Side chains at the interface between a minibinder and a response regulator

A leucine projects from a helix of the target, a response regulator from Alphaproteobacteria, and the nonpolar side chains of a 79-residue minibinder gather around it. The structures and outcomes described here are all computed predictions, with no measured affinities behind them.

Target sequence: MPPNARTKRIFIAEDDRNLLELLTTRLDLAGYATSFGRDGWEALEGIHSTRPAAIVLDVNMPRLDGFGVLRHLRKSPAVSNIPVMMLTARNAPNDIREALALGAKDYLAKPFNDAMLLARVARLLRPRPTAPPIVSNEVLL

Starting binder sequence: HLSPGEEDSAEIREAIDYIIAAAYQVFVRKVQQRKLAEAEAAAGKKFGPEEIARITALTGEEEANIRREHKQWAKDLRQ

This is the structural model for those sequences.
Amino acid sequence: MPPNARTKRIFIAEDDRNLLELLTTRLDLAGYATSFGRDGWEALEGIHSTRPAAIVLDVNMPRLDGFGVLRHLRKSPAVSNIPVMMLTARNAPNDIREALALGAKDYLAKPFNDAMLLARVARLLRPRPTAPPIVSNEVLL
Amino acid sequence: HLSPGEEDSAEIREAIDYIIAAAYQVFVRKVQQRKLAEAEAAAGKKFGPEEIARITALTGEEEANIRREHKQWAKDLRQ
Repeated sequence: MPPNARTKRIFIAEDDRNLLELLTTRLDLAGYATSFGRDGWEALEGIHSTRPAAIVLDVNMPRLDGFGVLRHLRKSPAVSNIPVMMLTARNAPNDIREALALGAKDYLAKPFNDAMLLARVARLLRPRPTAPPIVSNEVLL
Repeated sequence: HLSPGEEDSAEIREAIDYIIAAAYQVFVRKVQQRKLAEAEAAAGKKFGPEEIARITALTGEEEANIRREHKQWAKDLRQ
């Protein structure tokens, strides 16, 4: 399949292998490029190196959790504007407010279906006046 | 980009409204998954798609309870 300058790369931070396969498979089928990290530090490394168009970030990960990843992203101008959707089994109001205060753009609780995932990712990628999109790492060559 | 601008509060409010609107389906799916799991345990088997649709169909009482729980959760989130 030839590279396409308009292909958006979605970075997935998720330690659960089955959920990671689900997310990558569904996003790949929808036409996105994907990259992933299986713990918070691996995710930070991958986000900096791939500069994705959006991040799907699970809260519960080993070594550095999703809130920790958000705090680190917030401190780095190179990646602080990449839109982040939190993904978690929890939907406690305080956790949602904290994620939004740390710069997350959306928060999706499990369980969800394919349509919910894809609609939320598409919304995450829409241009906003205050948060312009980050250039995809999948550029036309 | 950590400093809030005049749009940051409006952006957070918009995100909260969207999260609330979208979350109704999460509340629905939790009930549907519970109903299916209970039926599978009772029958000792997995069901096909038509049976799943019947088993997970919501009653009026279930819908009312889901709406109540969603409304209370939304109220808590907006505080």

That leucine is target Leu100, and it meets Ile12, Ala15, Ile16 and Ile19 of binder helix 1. The same helix runs past target Arg120, Arg123 and Met116 to the loop containing Pro111 and Phe112. Binder helix 3 covers a neighboring patch around target Pro93 and Ile96. Each variant carries mutations in the binder and is compared with the running best, initially the starting design.

The first variant combines Phe27→Arg in helix 1 with Trp73→Ser in helix 3. Phe27 only grazes target Asn91, whereas Trp73 hydrogen bonds to the Asn91 backbone and rests against Asn91, Pro93 and Ile96. The pair is predicted to destabilize the complex greatly, and no reliable binding geometry emerges. Serine cannot cover the surface that an indole ring does, which is a plausible cause, although the new arginine may contribute.

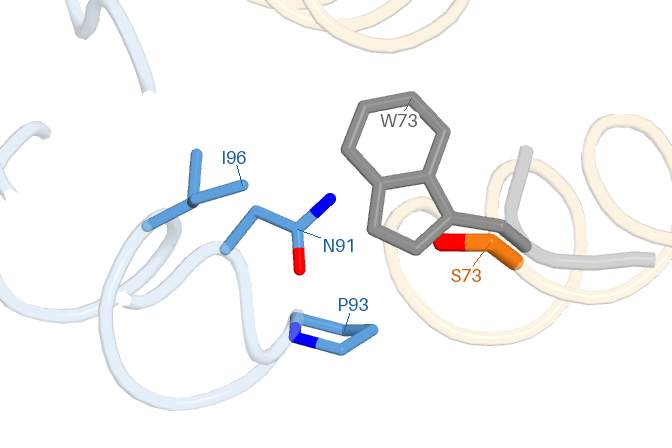
Trp73→Ser is overlaid on the earlier design's pose, with the old side chain gray, the new one orange, and target Asn91, Pro93 and Ile96 blue. Each close-up shows one of several predicted models, with close polar atoms joined by dashes; the text follows the consensus of the predictions, so the two can differ.

Glu14→Lys comes together with Leu77→Ala. Glu14, in helix 1, lightly touches target Arg123; Leu77, in helix 3, lies against target Pro93 and Ile96 and makes a backbone hydrogen bond to Arg97. A large destabilization is predicted, and the binder cannot be placed with confidence. Lysine may repel the arginine and alanine may leave a nonpolar patch uncovered, but the two effects cannot be separated.

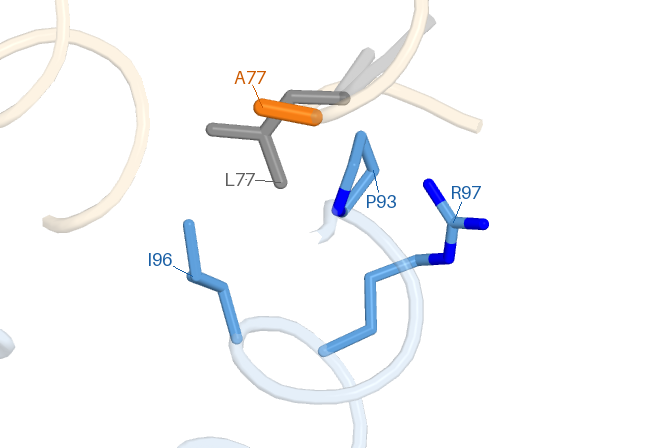
Leu77→Ala is overlaid on the earlier pose beside target Pro93, Ile96 and Arg97.

Glu14→Met changes only the glutamate near target Arg123. This mutation is predicted to destabilize the complex severely, leaving no dependable pose. Methionine has a similar length but no charge, so the result suggests that attraction to the basic target surface matters even where direct contact is slight.

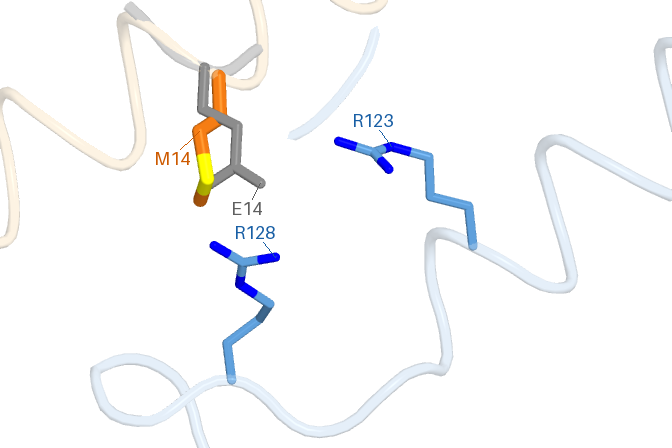
Glu14→Met is shown on the earlier pose with target Arg123 and Arg128.

Asp17→Ala replaces a helix 1 residue that has no consistent contact with the target. The prediction is a strongly destabilized complex of uncertain geometry. The contacts do not explain this, though a longer-range effect of the lost negative charge is possible.

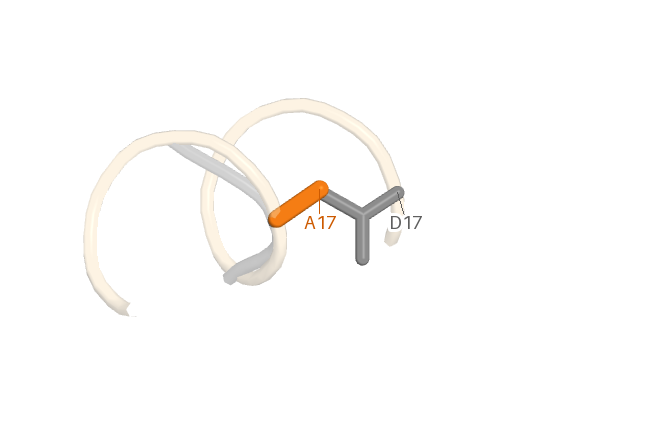
Asp17→Ala is shown on the earlier pose, with no target residue near enough to draw.

Farther along helix 1, Gln25→Met alters a side chain that leans on target Met116. It is predicted to destabilize the complex markedly, and no trustworthy pose is found. The cause is unclear from the contacts, but a nonpolar neighbor evidently does not guarantee that a more hydrophobic side chain will suit.

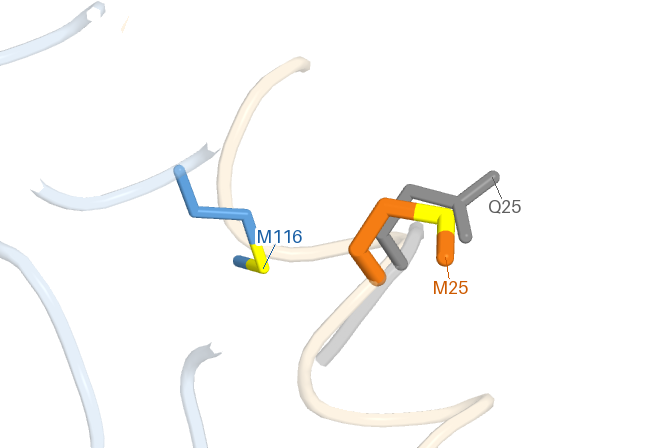
Gln25→Met is superimposed on the earlier pose next to target Met116.

Asp8→Arg reverses a charge near the start of helix 1, where the aspartate has no lasting target partner. The mutation is predicted to stabilize the complex, and this variant becomes the running best. Arg8 hydrogen bonds to the backbone of target Leu100. Arginine is long and can donate a hydrogen bond to a carbonyl, as aspartate cannot, and that gain apparently outweighs its closeness to the like charge of target Lys105.

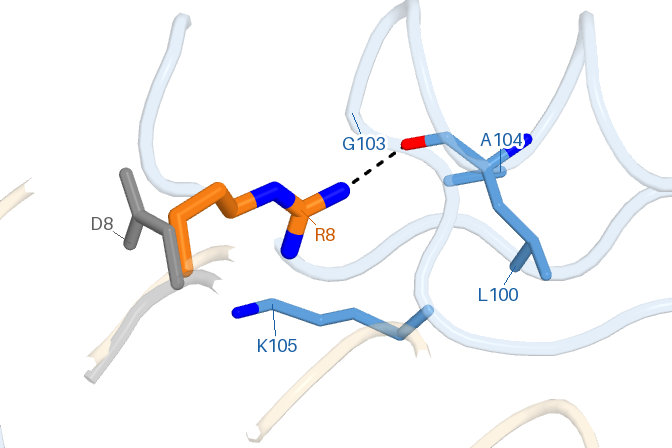
Asp8→Arg is shown with target Leu100, Gly103, Ala104 and Lys105.

In helix 3, Gln72→Glu adds a charge at a position with no regular target contact. Predicted stability is essentially unchanged, so Gln72 stays. Glu72 finds no partner either. Elsewhere, binder Asp76 gains a salt bridge to target Arg97 and binder Arg8 is no longer close to target Lys105, yet these shifts bring no clear net benefit.

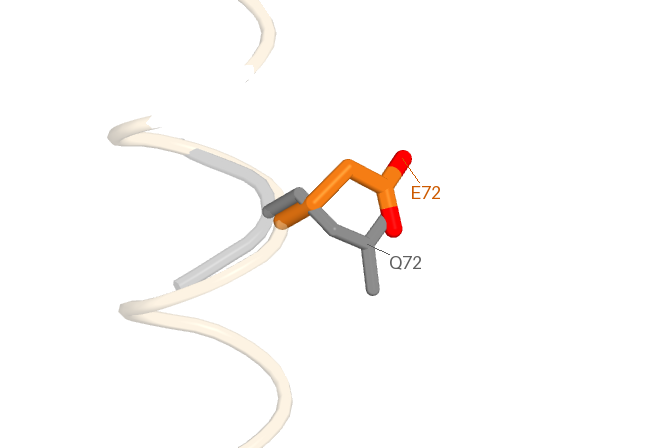
Gln72→Glu is shown with no target residue within drawing distance.

Arg8→Lys is paired with Glu14→Arg. Arg8 bonds to the target Leu100 backbone near Lys105, and Glu14 brushes target Arg123. Together the mutations are predicted to destabilize the complex greatly, with no well-defined pose. Lysine may fail to reproduce the hydrogen bond, but losing Glu14 could suffice, given the result with methionine there.

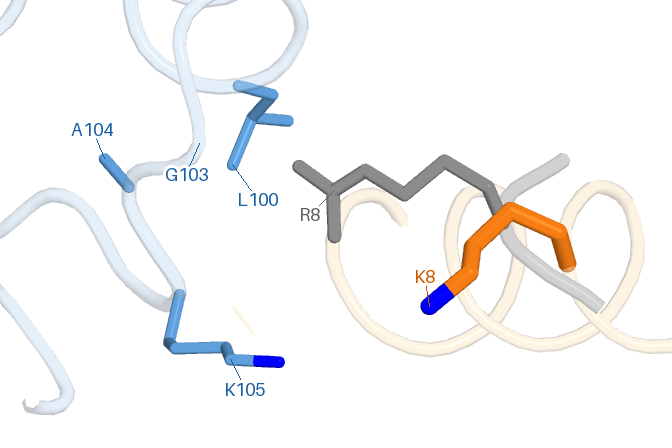
Arg8→Lys is overlaid on the earlier pose near target Leu100, Gly103, Ala104 and Lys105.

Ala22→Gly and Val26→Thr lie a turn apart in helix 1. In the running best, Ala22 just reaches target Arg120, and Val26 skims target Ala109, Lys110, Pro111 and Met116. This combination is predicted to stabilize the complex, and both mutations are carried forward. Thr26 settles against Ala109, while Gly22 lightly touches Met116 and Arg120. Glycine usually costs helix stability but may allow a closer approach here, and threonine offers a hydroxyl to a loop with available backbone groups. Neither can be credited alone.

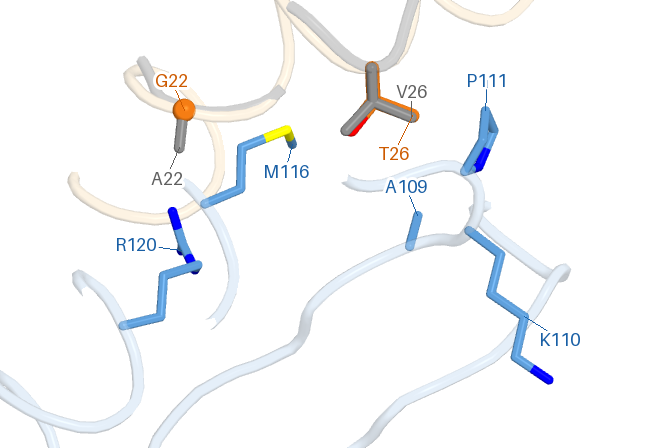
Val26→Thr and Ala22→Gly are shown with target Ala109, Lys110, Pro111, Met116 and Arg120.

Ala10→Leu enlarges a helix 1 side chain that makes no persistent target contact. The complex is predicted to be about as stable as before, and Ala10 is retained. Leucine also fails to engage the target, so its extra nonpolar surface probably goes unused.

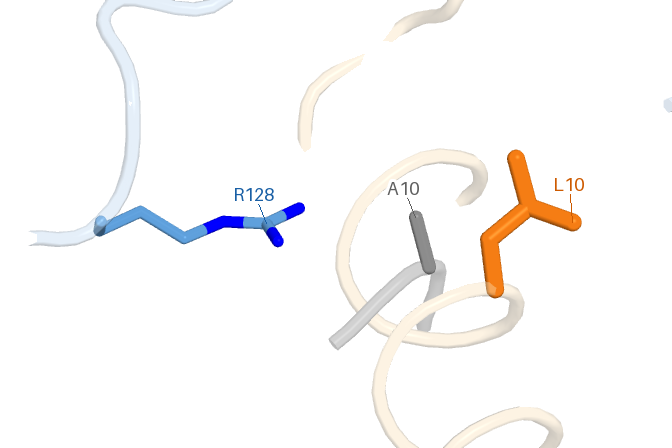
Ala10→Leu is shown with target Arg128.

Leu77→Pro replaces the leucine that covers target Pro93 and Ile96 and bonds through its backbone to Arg97. Severe destabilization of the complex is predicted, and the binder's position becomes uncertain. Proline has less reach than leucine and lacks an amide hydrogen, so it may both remove packing and distort the end of helix 3.

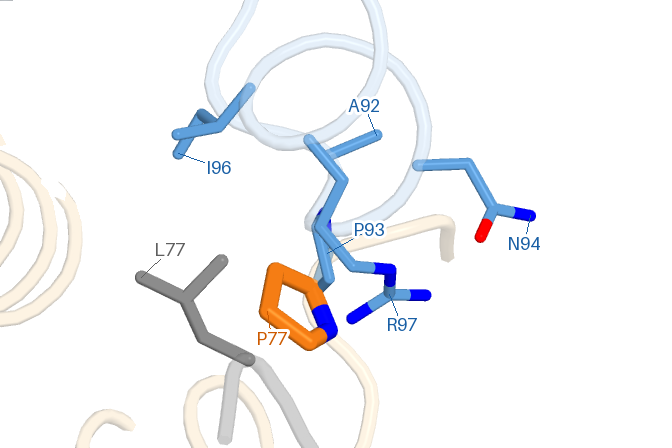
Leu77→Pro is laid onto the earlier pose among target residues including Pro93, Ile96 and Arg97.

Arg29→Pro changes a helix 1 residue that lies along target Pro111, Phe112 and Asn113. It is predicted to destabilize the complex greatly. Pro29 retains contact only with Pro111. The lost packing and proline's disruption of helical hydrogen bonding are both likely to count.

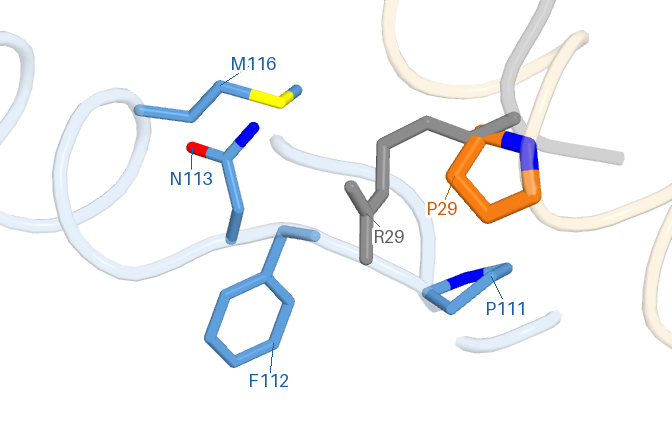
Arg29→Pro is shown with target Pro111, Phe112, Asn113 and Met116.

Gly22→Asp puts a carboxylate where glycine makes glancing contact with target Met116 and Arg120. The mutation is predicted to destabilize the complex, though less severely than the preceding one, and Gly22 stays. Asp22 forms a salt bridge with Arg120, but binder Gln25 loses its contact with Met116 and binder Arg29 its contact with target Phe112. Making room for the side chain seems to cost more in neighboring packing than the ion pair returns.

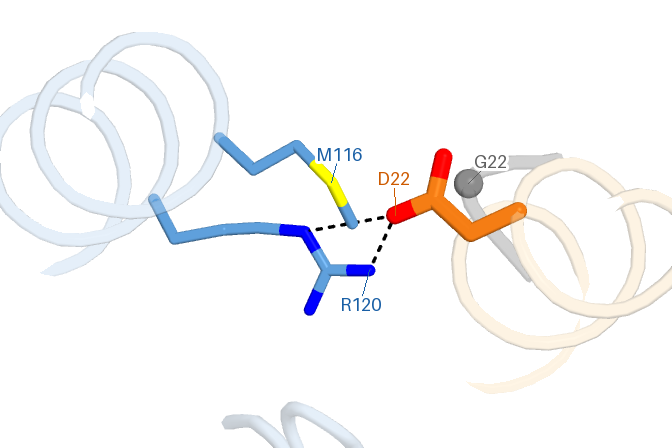
Gly22→Asp is shown with target Met116 and Arg120.

Arg29→Leu revisits the arginine resting on target Pro111, Phe112 and Asn113. Leucine is predicted to stabilize the complex and joins the running best. It keeps the contacts with Pro111 and Phe112, gives up Asn113, and is accompanied by a new hydrogen bond from binder Thr26 to the target Ala109 backbone. Leucine probably suits these nonpolar rings better than a flexible, charged arginine does, and unlike proline it favors a helix.

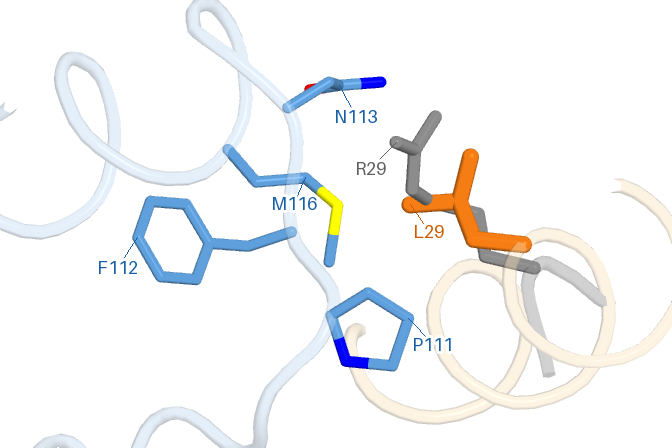
Arg29→Leu is shown beside target Pro111, Phe112, Asn113 and Met116.

Glu11→Asp shortens a helix 1 side chain that, in the running best, lies against target Arg128 and forms a salt bridge with it. No appreciable change in stability is predicted, and Glu11 remains. Asp11 keeps the salt bridge without the packing, which suggests that length matters little as long as the charges can pair.

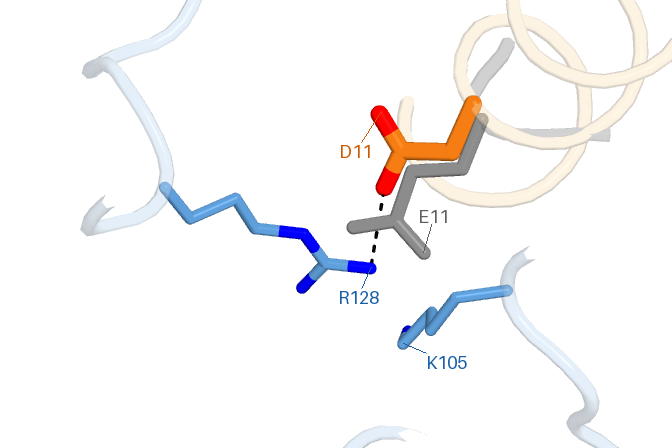
Glu11→Asp is shown with target Lys105 and Arg128.

Thr26→Asn exchanges the threonine that sits against target Ala109 and hydrogen bonds to the backbones of Ala109 and Pro111. The exchange is predicted neither to stabilize nor to destabilize the complex noticeably, so Thr26 is kept. Asn26 makes the same contacts, its amide apparently standing in for the hydroxyl.

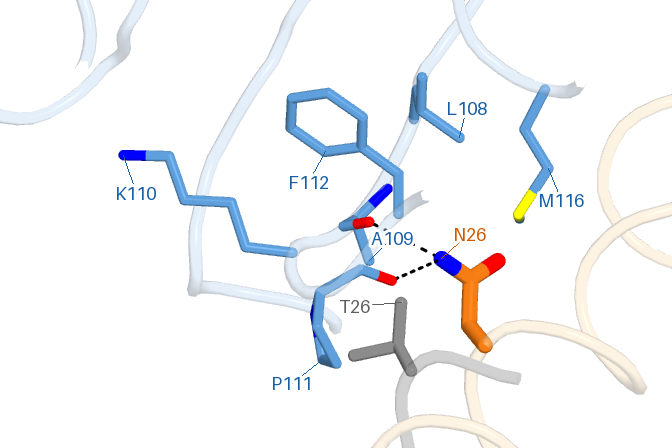
Thr26→Asn is shown with target Leu108 through Phe112 and Met116.

Thr26→Ala is combined with Leu77→Gln. Thr26 bonds to the target backbone at Ala109 and Pro111, while Leu77 contacts target Pro93, Ile96 and Arg97. The complex is predicted to be greatly destabilized, with no reliable pose, and neither mutation is kept. Alanine has no side-chain hydrogen bond donor, and glutamine brings a polar amide to a nonpolar patch; either or both may be responsible.

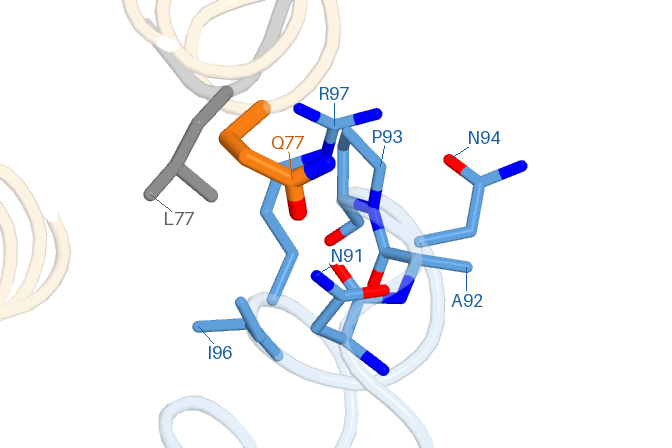
Leu77→Gln is overlaid on the earlier pose with target residues including Asn91, Pro93, Ile96 and Arg97.

The best design overall carries Asp8→Arg, Ala22→Gly, Val26→Thr and Arg29→Leu. It is predicted to form a much more stable complex than the starting design, and its interface is modelled with confidence.

Final binder sequence: HLSPGEERSAEIREAIDYIIAGAYQTFVLKVQQRKLAEAEAAAGKKFGPEEIARITALTGEEEANIRREHKQWAKDLRQ

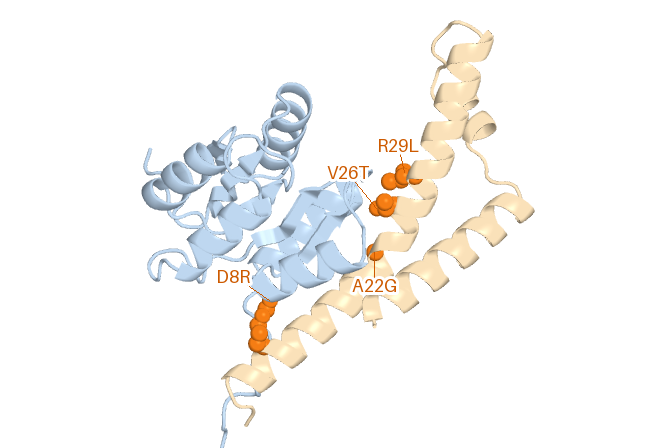
The whole final complex is shown with the target pale blue, the binder pale orange, and the side chains that differ from the start as orange spheres.

Against this target, the predictions favor nonpolar cover for three patches. Binder Ile12, Ala15, Ile16 and Ile19 surround target Leu100, although no variant tests them. Binder Trp73 and Leu77 cover target Pro93 and Ile96, where large hydrophobic side chains appear to be needed, with the caveat that only Leu77→Pro is examined alone. At target Pro111 and Phe112, leucine is the best of the residues tried at binder position 29.

Between and around these patches, the predictions favor hydrogen bonds to the target backbone, from arginine at binder position 8 and threonine or asparagine at 26. They also favor a very small residue at 22, glutamine at 25, and retention of acidic residues along helix 1. Binder Glu14 forms a salt bridge with target Arg123 in the final model, either acid serves at position 11 opposite target Arg128, and binder Asp17 matters for reasons the contacts leave open. The changes to avoid are proline at 29 or 77, a neutral or positive residue at 14, smaller or polar replacements for the helix 3 hydrophobes, and a salt bridge at 22 that comes at the expense of nearby packing.